# Nanobody substitutions against an archaeal elongation factor 1-beta

Target, elongation factor 1-beta from a Thermoproteota archaeon: MIGMARVLSLYRILVPPEVDLDAVKGAIPSALSEIGVQILEIEEAPLAFGVTAIRILLSAPEEEGVTDRIGEALSSIEGVSSVELERESRQG

Starting nanobody (VHH): QVQLVESGGGLVQAGGSLRLSCAASRRTIILADMAWFRQAPGKEREFVAKIDSFDGSTTYGDSVKGRFTISRDNAEYLVYLQMDSLKPEDTAVYYCAATYTDGSQYGPSEYEYWGQGTQVTVSS

Co-folded model of the target and the binder:
């Protein structure tokens, strides 16, 4: 529907080994609460040297600037060392 | 973490057909590029086919082009490999693979997630 389009996006955040991973995961919903996103999946992937990647699949409104707002919100979570938009695709 | 599980392998006569399936355990797979590789005993893992997540474009290894078809069903989190006109040299373990990283995607090192493999044996 026009004006109802949503974008699937996959974000990857990095969490260093000294950071409480459960605290970071728990903060994701509240960090994103004002953006109108739907969190579809959260997936952990261990990397190297104790760093953990968290992949977050989101459904978000197709609006100008929404990707920047999501990235900023995720970057603001205490303990997150980096945020990357890995993939996106329009739903439908 | 995403898990990939192949099925549909078996024994088939030369000239016959098989359809392999790859089931994914997570919805994140709908944004992944997907591929099939195969490995015959004593050989390196060989690229067979890939399907792009963005536009659905497909690419095939030279030895299978025209005979094999990769497709995906994102609603069911499945990837297929239709194998027609099978030859004894198609005998191998076939692996499903997935990645979110852009790249050439012809080498096994380009892929992050792998299934356990399914045996295909083509008798003459």
């Amino acid at each position: 529907m026009i004006g109802m389009a949503r974008v699937l996006s996959l974000y990857r955040i990095l969490v260093p080994p000294e950071v409480d991973l459960d605290a970071v995961k728990g903060a994701i919903p509240s960090a994103l609460s004002e953006i109108g996103v739907q969190i579809l999946e959260i997936e952990e992937a261990p990397l190297a040297f104790g760093v953990t990647a968290i992949r977050i699949l989101l459904s978000a409104p197709e609006e100008e600037g929404v990707t920047d707002r999501i990235g900023e919100a995720l970057s603001s979570i205490e303990g997150v060392s980096s945020v990357e938009l890995e993939r996106e695709s329009r739903q439908g | 973490q995403v898990q990939l599980v192949e099925s549909g392998g078996g024994l088939v006569q030369a000239g016959g057909s098989l359809r392999l399936s790859c089931a994914a355990s997570r919805r994140t797979i709908i944004l992944a590029d997907m591929a099939w590789f195969r490995q015959a005993p004593g050989k390196e893992r060989e690229f067979v086919a890939k399907i792009d997540s963005f536009d659905g474009s497909t690419t095939y290894g030279d030895s299978v082009k025209g005979r094999f078809t990769i497709s995906r069903d994102n609603a069911e989190y499945l990837v297929y490999l239709q194998m027609d006109s099978l030859k004894p040299e198609d005998t191998a373990v076939y692996y499903c693979a997935a990645t979110y990283t852009d790249g050439s995607q012809y080498g096994p090192s380009e892929y992050e997630y792998w299934g356990q493999g399914t045996q295909v044996t083509v008798s003459s």

The site lay on the target's strands, where L8, L10 and L57 offered a hydrophobic patch, bordered by acidic E41 and E43 and basic R55 and R87. The starting binder covered the leucines with CDR1 and Y100 of CDR3, and met the charged residues with complementary side chains. Numbering is sequential along each chain rather than by an antibody scheme.

All structures and effects described here came from computation, and none was measured experimentally. Each mutant was built from and compared with the template, the best design up to that point.

## R26L and Y100L

R26L in CDR1 with Y100L in CDR3 was predicted to be very damaging, and the template was kept. R26 had formed a salt bridge with target E41, while Y100 lay against target L10 and R55 and hydrogen-bonded through its backbone to R87. Leucine offers neither a charge nor a broad ring, but the mutant could not be placed reliably, so its contacts were unknown.

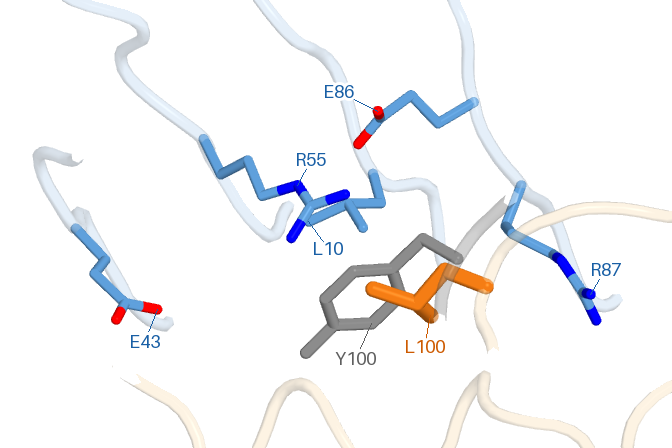
Y100L with target L10, E43, R55, E86 and R87, showing the old side chain in gray, the new one in orange and target residues in blue. Throughout, dashed lines are the polar contacts of just the one model drawn; the text counts only contacts that most of the models share.

## T28I and F54R

With T28I in CDR1 and F54R in CDR2, predicted binding was much stronger, and this mutant became the template. T28 had touched target L10, E41 and L57 and hydrogen-bonded to E43. I28 instead lay against target L10, E43 and R55, with a backbone hydrogen bond to E41. A larger nonpolar side chain plausibly suited the leucine and the aliphatic stems of the charged residues.

F54 had only grazed target E88, whereas R54 rested against target R87 despite their like charges. Binder R26 also gained a salt bridge to target E43, while R27 exchanged its bridge to E41 for a backbone hydrogen bond. Neither substitution was tested alone.

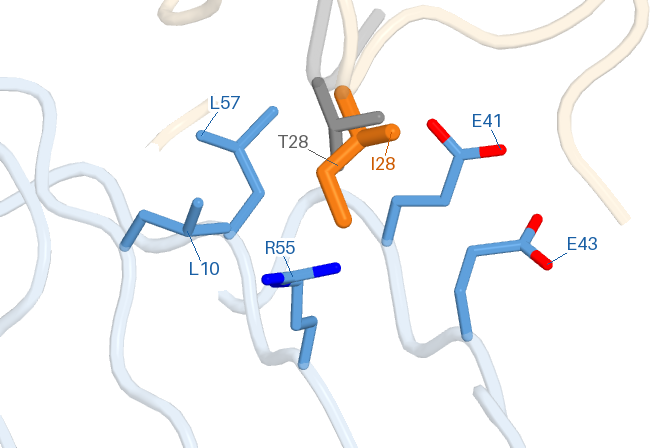
T28I with target L10, E41, E43, R55 and L57.

## Q105Y and Y106V

The CDR3 pair Q105Y and Y106V was computed to be unfavorable and was dropped. Q105 had brushed target R87, but Y105 made no lasting contact, and neither residue at 106 did. Binder I28 lost contact with target E43, and R27 gained contact with E41. These shifts did not clearly explain the result, which may have reflected altered loop support.

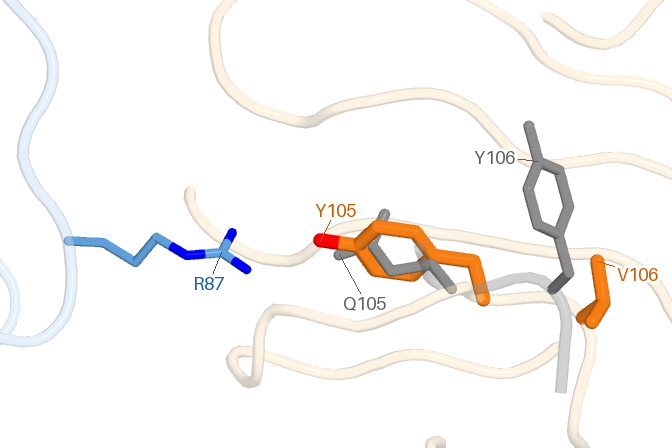
Q105Y and Y106V with target R87.

## S53A and S104D

S53A in CDR2 with S104D in CDR3 was predicted to be tolerated, with essentially no change, so the template stayed. Alanine removed the hydrogen bond from S53 to target R87 and left only a glancing contact. Position 104 had no persistent target contact as serine or aspartate. The hydrogen bond therefore appeared dispensable.

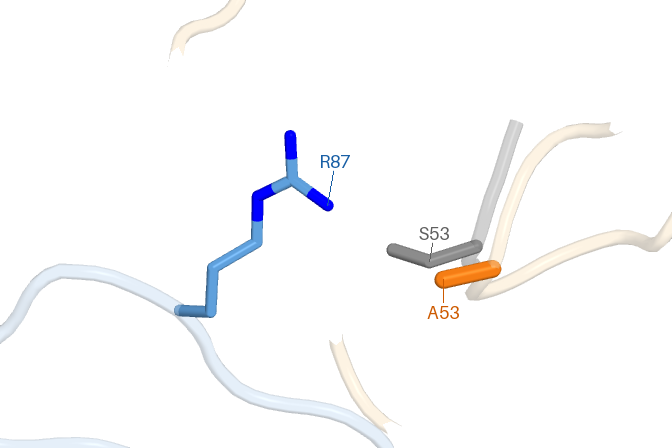
S53A with target R87.

## R27N and S53W

Predicted binding was weaker with R27N and S53W, and neither was retained. R27 in CDR1 had touched target L40 and L57 and hydrogen-bonded to the L40 backbone. The shorter N27 hydrogen-bonded to target E41 and touched L57, but no longer reached L40. W53 replaced a hydrogen bond with packing against target R87 and E88. Elsewhere, binder R26 lost its bridge to target E43 and I28 left L10, suggesting that CDR1 sat less snugly.

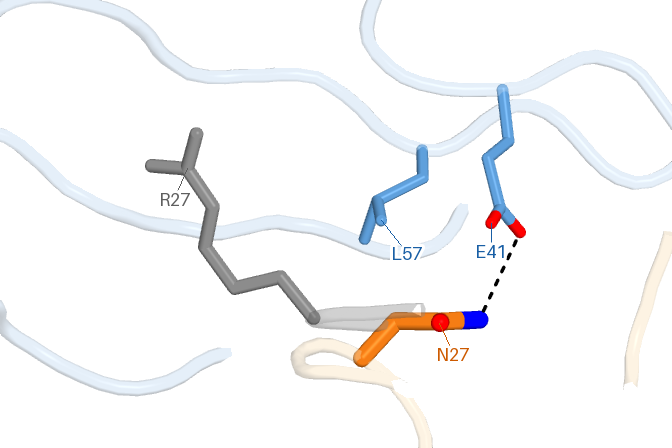
R27N with target E41 and L57, the old binder overlaid on the new pose.

## Y100V and D102E

The mutant carrying Y100V and D102E in CDR3 was inferior by the score and was set aside. V100 kept the contact with target L10 and the backbone hydrogen bond to R87, and now leaned on R87 rather than R55. E102 preserved the aspartate's salt bridge to target R87. Binder L31 also lost contact with target L57. The smaller valine may have covered too little surface, although the longer acid could have contributed.

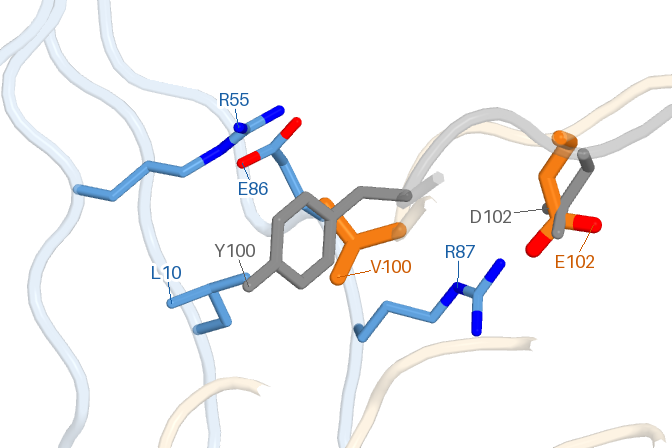
Y100V and D102E with target L10, R55, E86 and R87.

## T99V and Y100N

Combining T99V and Y100N in CDR3 was computed to be highly unfavorable, leaving the template in place. Position 99 only skimmed target R87 before and after. N100 retained target L10 and the backbone hydrogen bond to R87, but lost R55. A small polar amide was probably a poor replacement for a ring lying across leucine and arginine.

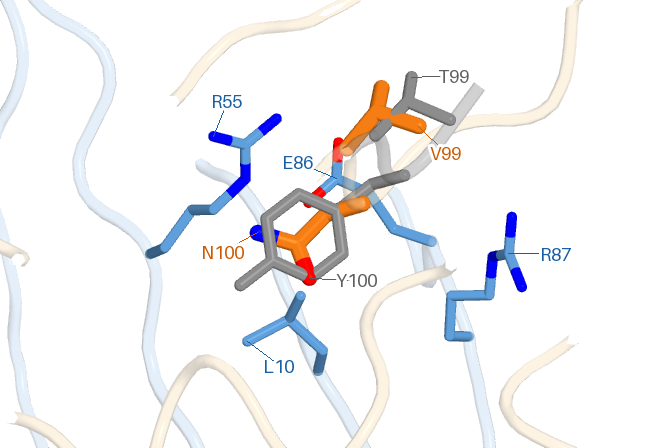
Y100N and T99V with target L10, R55, E86 and R87.

## S53V and Y100E

S53V with Y100E gave much weaker predicted binding and was discarded. No dependable complex was obtained. Valine could not reproduce the hydrogen bond from S53 to target R87, though its loss had been tolerated earlier. Suspicion thus fell more on E100, which would put a charge where tyrosine had covered target L10, even with basic R55 nearby.

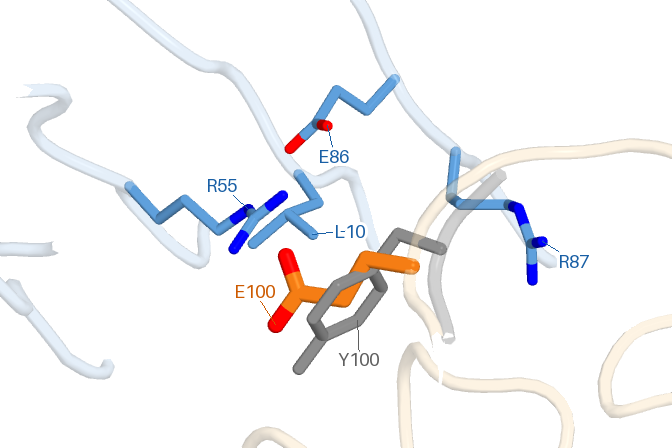
Y100E with target L10, R55, E86 and R87, the mutant overlaid on the earlier design's pose.

## R27F and D33E

The CDR1 substitutions R27F and D33E were predicted to be severely damaging and were not kept. The binding pose was uncertain. Phenylalanine lacks the side-chain donors with which R27 could bond to the target L40 backbone. Glutamate kept the charge that D33 had paired with target R87, but its extra length may have spoiled the geometry.

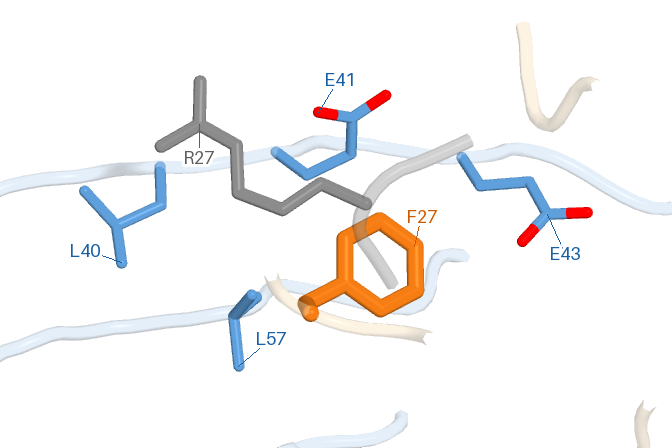
R27F with target L40, E41, E43 and L57.

## R26N and I28R

R26N with I28R in CDR1 was far inferior by the score, so the template stood. N26 replaced salt bridges to target E41 and E43 with a hydrogen bond to E41. R28 took over those bridges and touched target L10 and L57, giving up the isoleucine's contact with R55. The acids remained paired, but a charge beside the leucines, near another arginine, may have been costly.

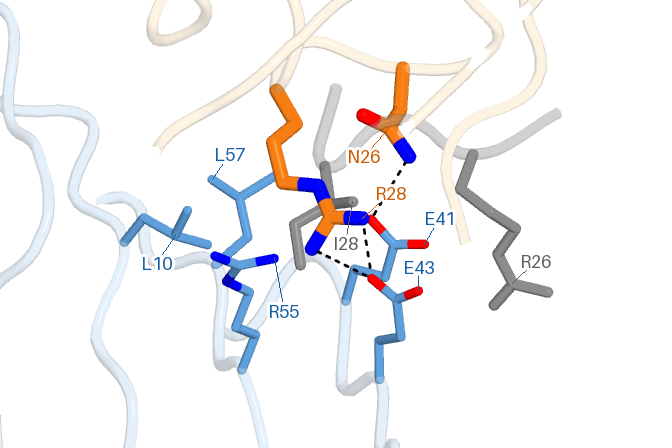
I28R and R26N with target L10, E41, E43, R55 and L57.

## S53A and Y113F

S53A together with Y113F in CDR3 was predicted to be advantageous and became the new template. Hydrogen bonds from S53 to target R87 and from Y113 to target R55 both gave way to marginal contacts. The earlier neutral mutant containing S53A pointed toward Y113F without isolating it. The contacts did not explain the gain, though exposed hydrogen bonds often add little because water competes for them.

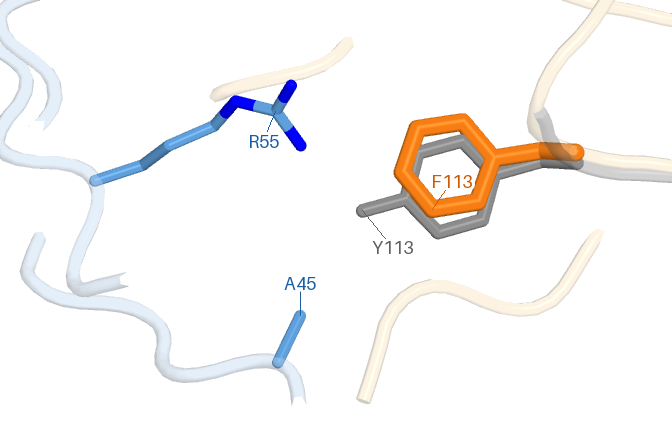
Y113F with target A45 and R55.

## R26E and Y100W

Predicted binding became much weaker with R26E and Y100W, which were not carried forward. E26 placed a negative charge beside target E41 and E43, probably turning the arginine's attraction into repulsion. W100 kept target L10 and R87, including the backbone hydrogen bond, but lost R55, as did binder I28. The larger ring did not reproduce the tyrosine's fit.

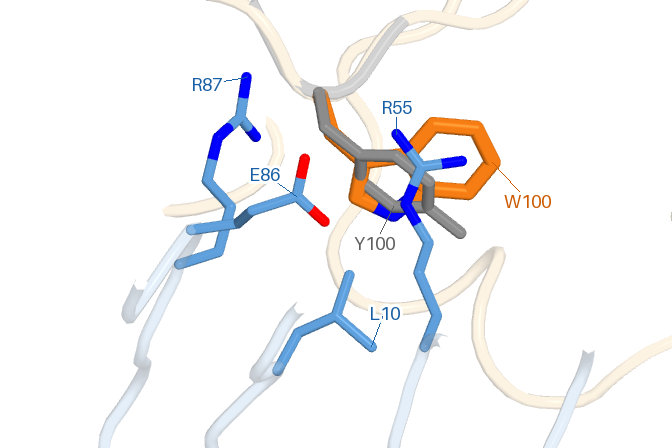
Y100W with target L10, R55, E86 and R87.

## R27A and I30L

R27A and I30L in CDR1 were computed to be unfavorable, and the template was unchanged. A27 still touched target L57 but lost the backbone hydrogen bond to E41. L30 contacted target L8 as isoleucine had. As in the R27N mutant, binder R26 lost its bridge to target E43 and I28 left L10, suggesting that R27 helped position the loop.

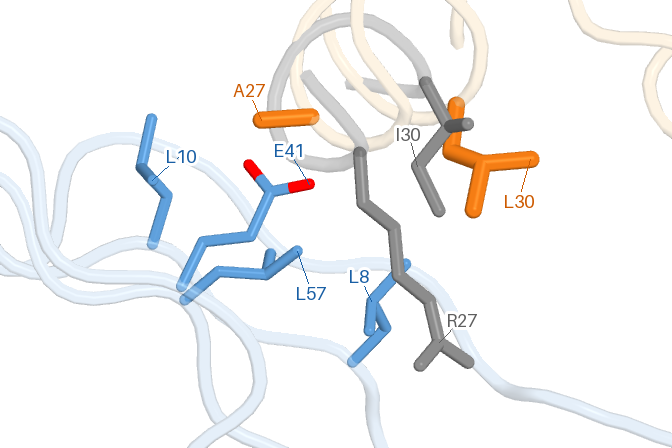
R27A and I30L with target L8, L10, E41 and L57, the old binder overlaid on the new pose.

## R26M and R27H

The score placed R26M with R27H far below the template, which was retained. M26 abandoned target E41 and E43 and only brushed Q91. H27 hydrogen-bonded to target E41 and touched L57, but binder I28 lost both L10 and E41. Removing both arginines left this stretch without a firm positive charge facing the acids, which probably loosened CDR1.

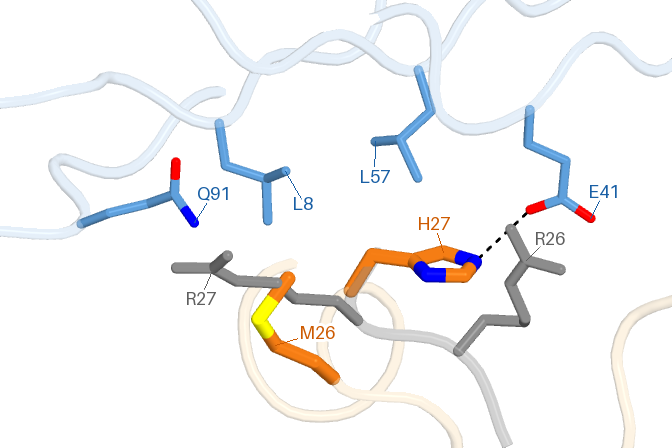
R27H and R26M with target L8, E41, L57 and Q91, the old binder overlaid on the new pose.

## L31D and Y100F

L31D in CDR1 with Y100F was predicted to be strongly damaging and was dropped. The model gave no trustworthy pose. L31 had nestled among target L8, S9, L10, L57 and R87, with a backbone hydrogen bond to R87. Burying aspartate there would probably carry a large desolvation cost, so the result said little about the milder removal of the Y100 hydroxyl.

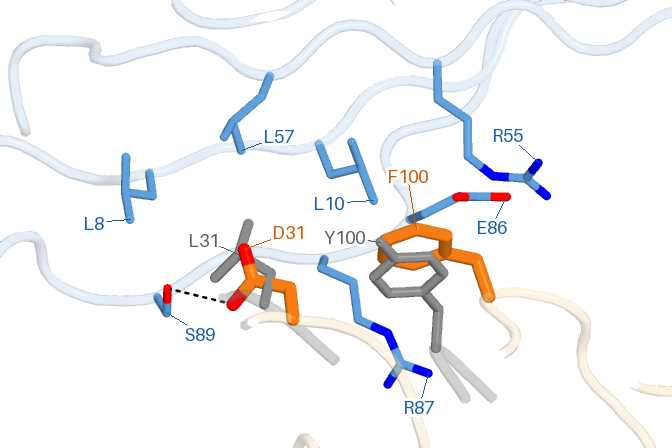
L31D and Y100F with target L8, L10, R55, L57, E86, R87 and S89.

## R26S and I29L

With R26S and I29L in CDR1, predicted binding was stronger, and the mutant became the template. S26 traded the salt bridges to target E41 and E43 for a hydrogen bond to E43. Position 29 made no sustained target contact in either form. Binder R27 formed a salt bridge with target E41, while losing its backbone bond there and its L57 contact, and framework V2 settled against E43. Arginine at 26 was therefore not essential. Serine may have let the neighbors rearrange, or L29 may have reshaped the loop.

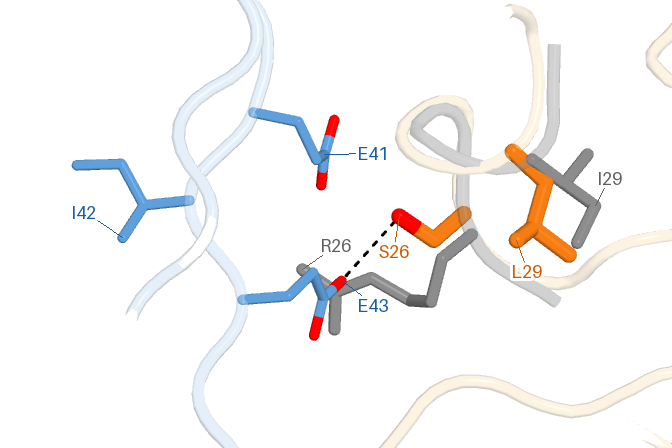
R26S and I29L with target E41, I42 and E43.

## S26H and D33Y

S26H and D33Y in CDR1 were computed to be very unfavorable and were not adopted. H26 touched target E41 but lacked the serine's hydrogen bond to E43. Y33 lay against target R87 and hydrogen-bonded to it, while binder D52 supplied a replacement salt bridge. However, Y100 lost its backbone bond to target R87, and I28 lost L57. The bulkier side chains may have disturbed the central contacts.

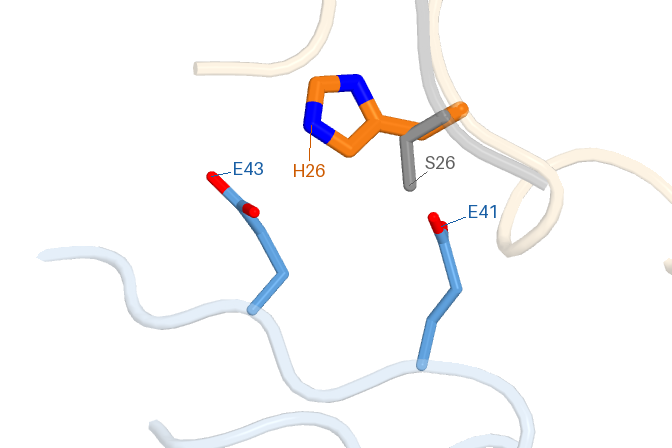
S26H with target E41 and E43.

## A32V and Y100L

A32V in CDR1 with Y100L made predicted binding much weaker, and the template remained. As with the earlier Y100L mutant, the complex could not be modelled with confidence. A32 had only grazed target R87, and valine may have crowded the loop. The recurrence suggested that leucine could not replace the tyrosine's coverage of target L10 and R55.

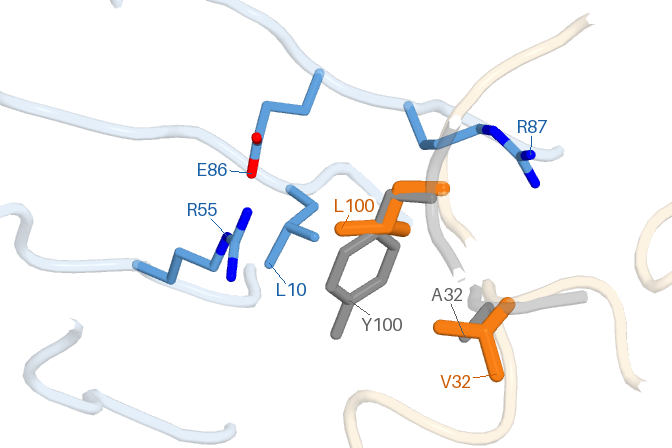
Y100L and A32V with target L10, R55, E86 and R87.

## Overall design and target preferences

The best design carried R26S, T28I, I29L, S53A, F54R and Y113F. It had a confidently modelled interface and was far superior to the start by the score.

Its sequence: QVQLVESGGGLVQAGGSLRLSCAASSRILILADMAWFRQAPGKEREFVAKIDARDGSTTYGDSVKGRFTISRDNAEYLVYLQMDSLKPEDTAVYYCAATYTDGSQYGPSEYEFWGQGTQVTVSS

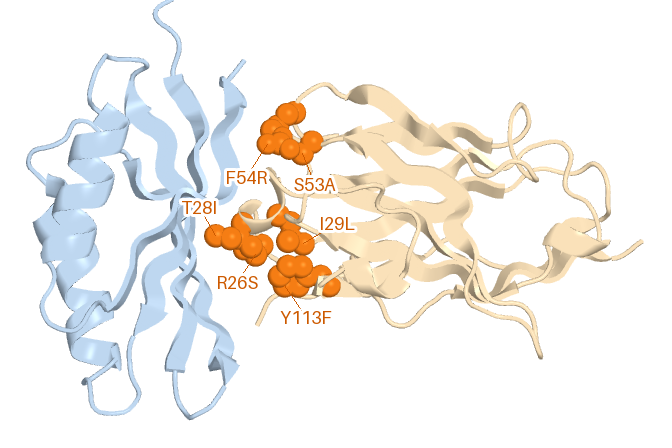
The whole final complex, with the target in pale blue, the binder in pale orange and side chains differing from the start as orange spheres.

The predictions favored aliphatic side chains at binder positions 28, 30 and 31 over target L8, L10 and L57, with tyrosine at 100 spanning target L10 and R55. The backbones of L31 and Y100 hydrogen-bonded to target R87. Every mutant replacing Y100 or R27 fared worse, although each also carried another substitution.

Around this core, the favored arrangement had binder R27 at target L40 and E41, a small hydrogen-bonding serine at 26 facing E43, acidic D33 and D102 paired with R87, and E112 paired with R55. Binder R54 was accommodated against target R87 and S89, and hydroxyls at 53 and 113 were unnecessary.

The predictions argued against charges at binder positions 28 and 31, an acid at 26 facing the target's glutamates, larger residues at 33, and replacing R27 or Y100.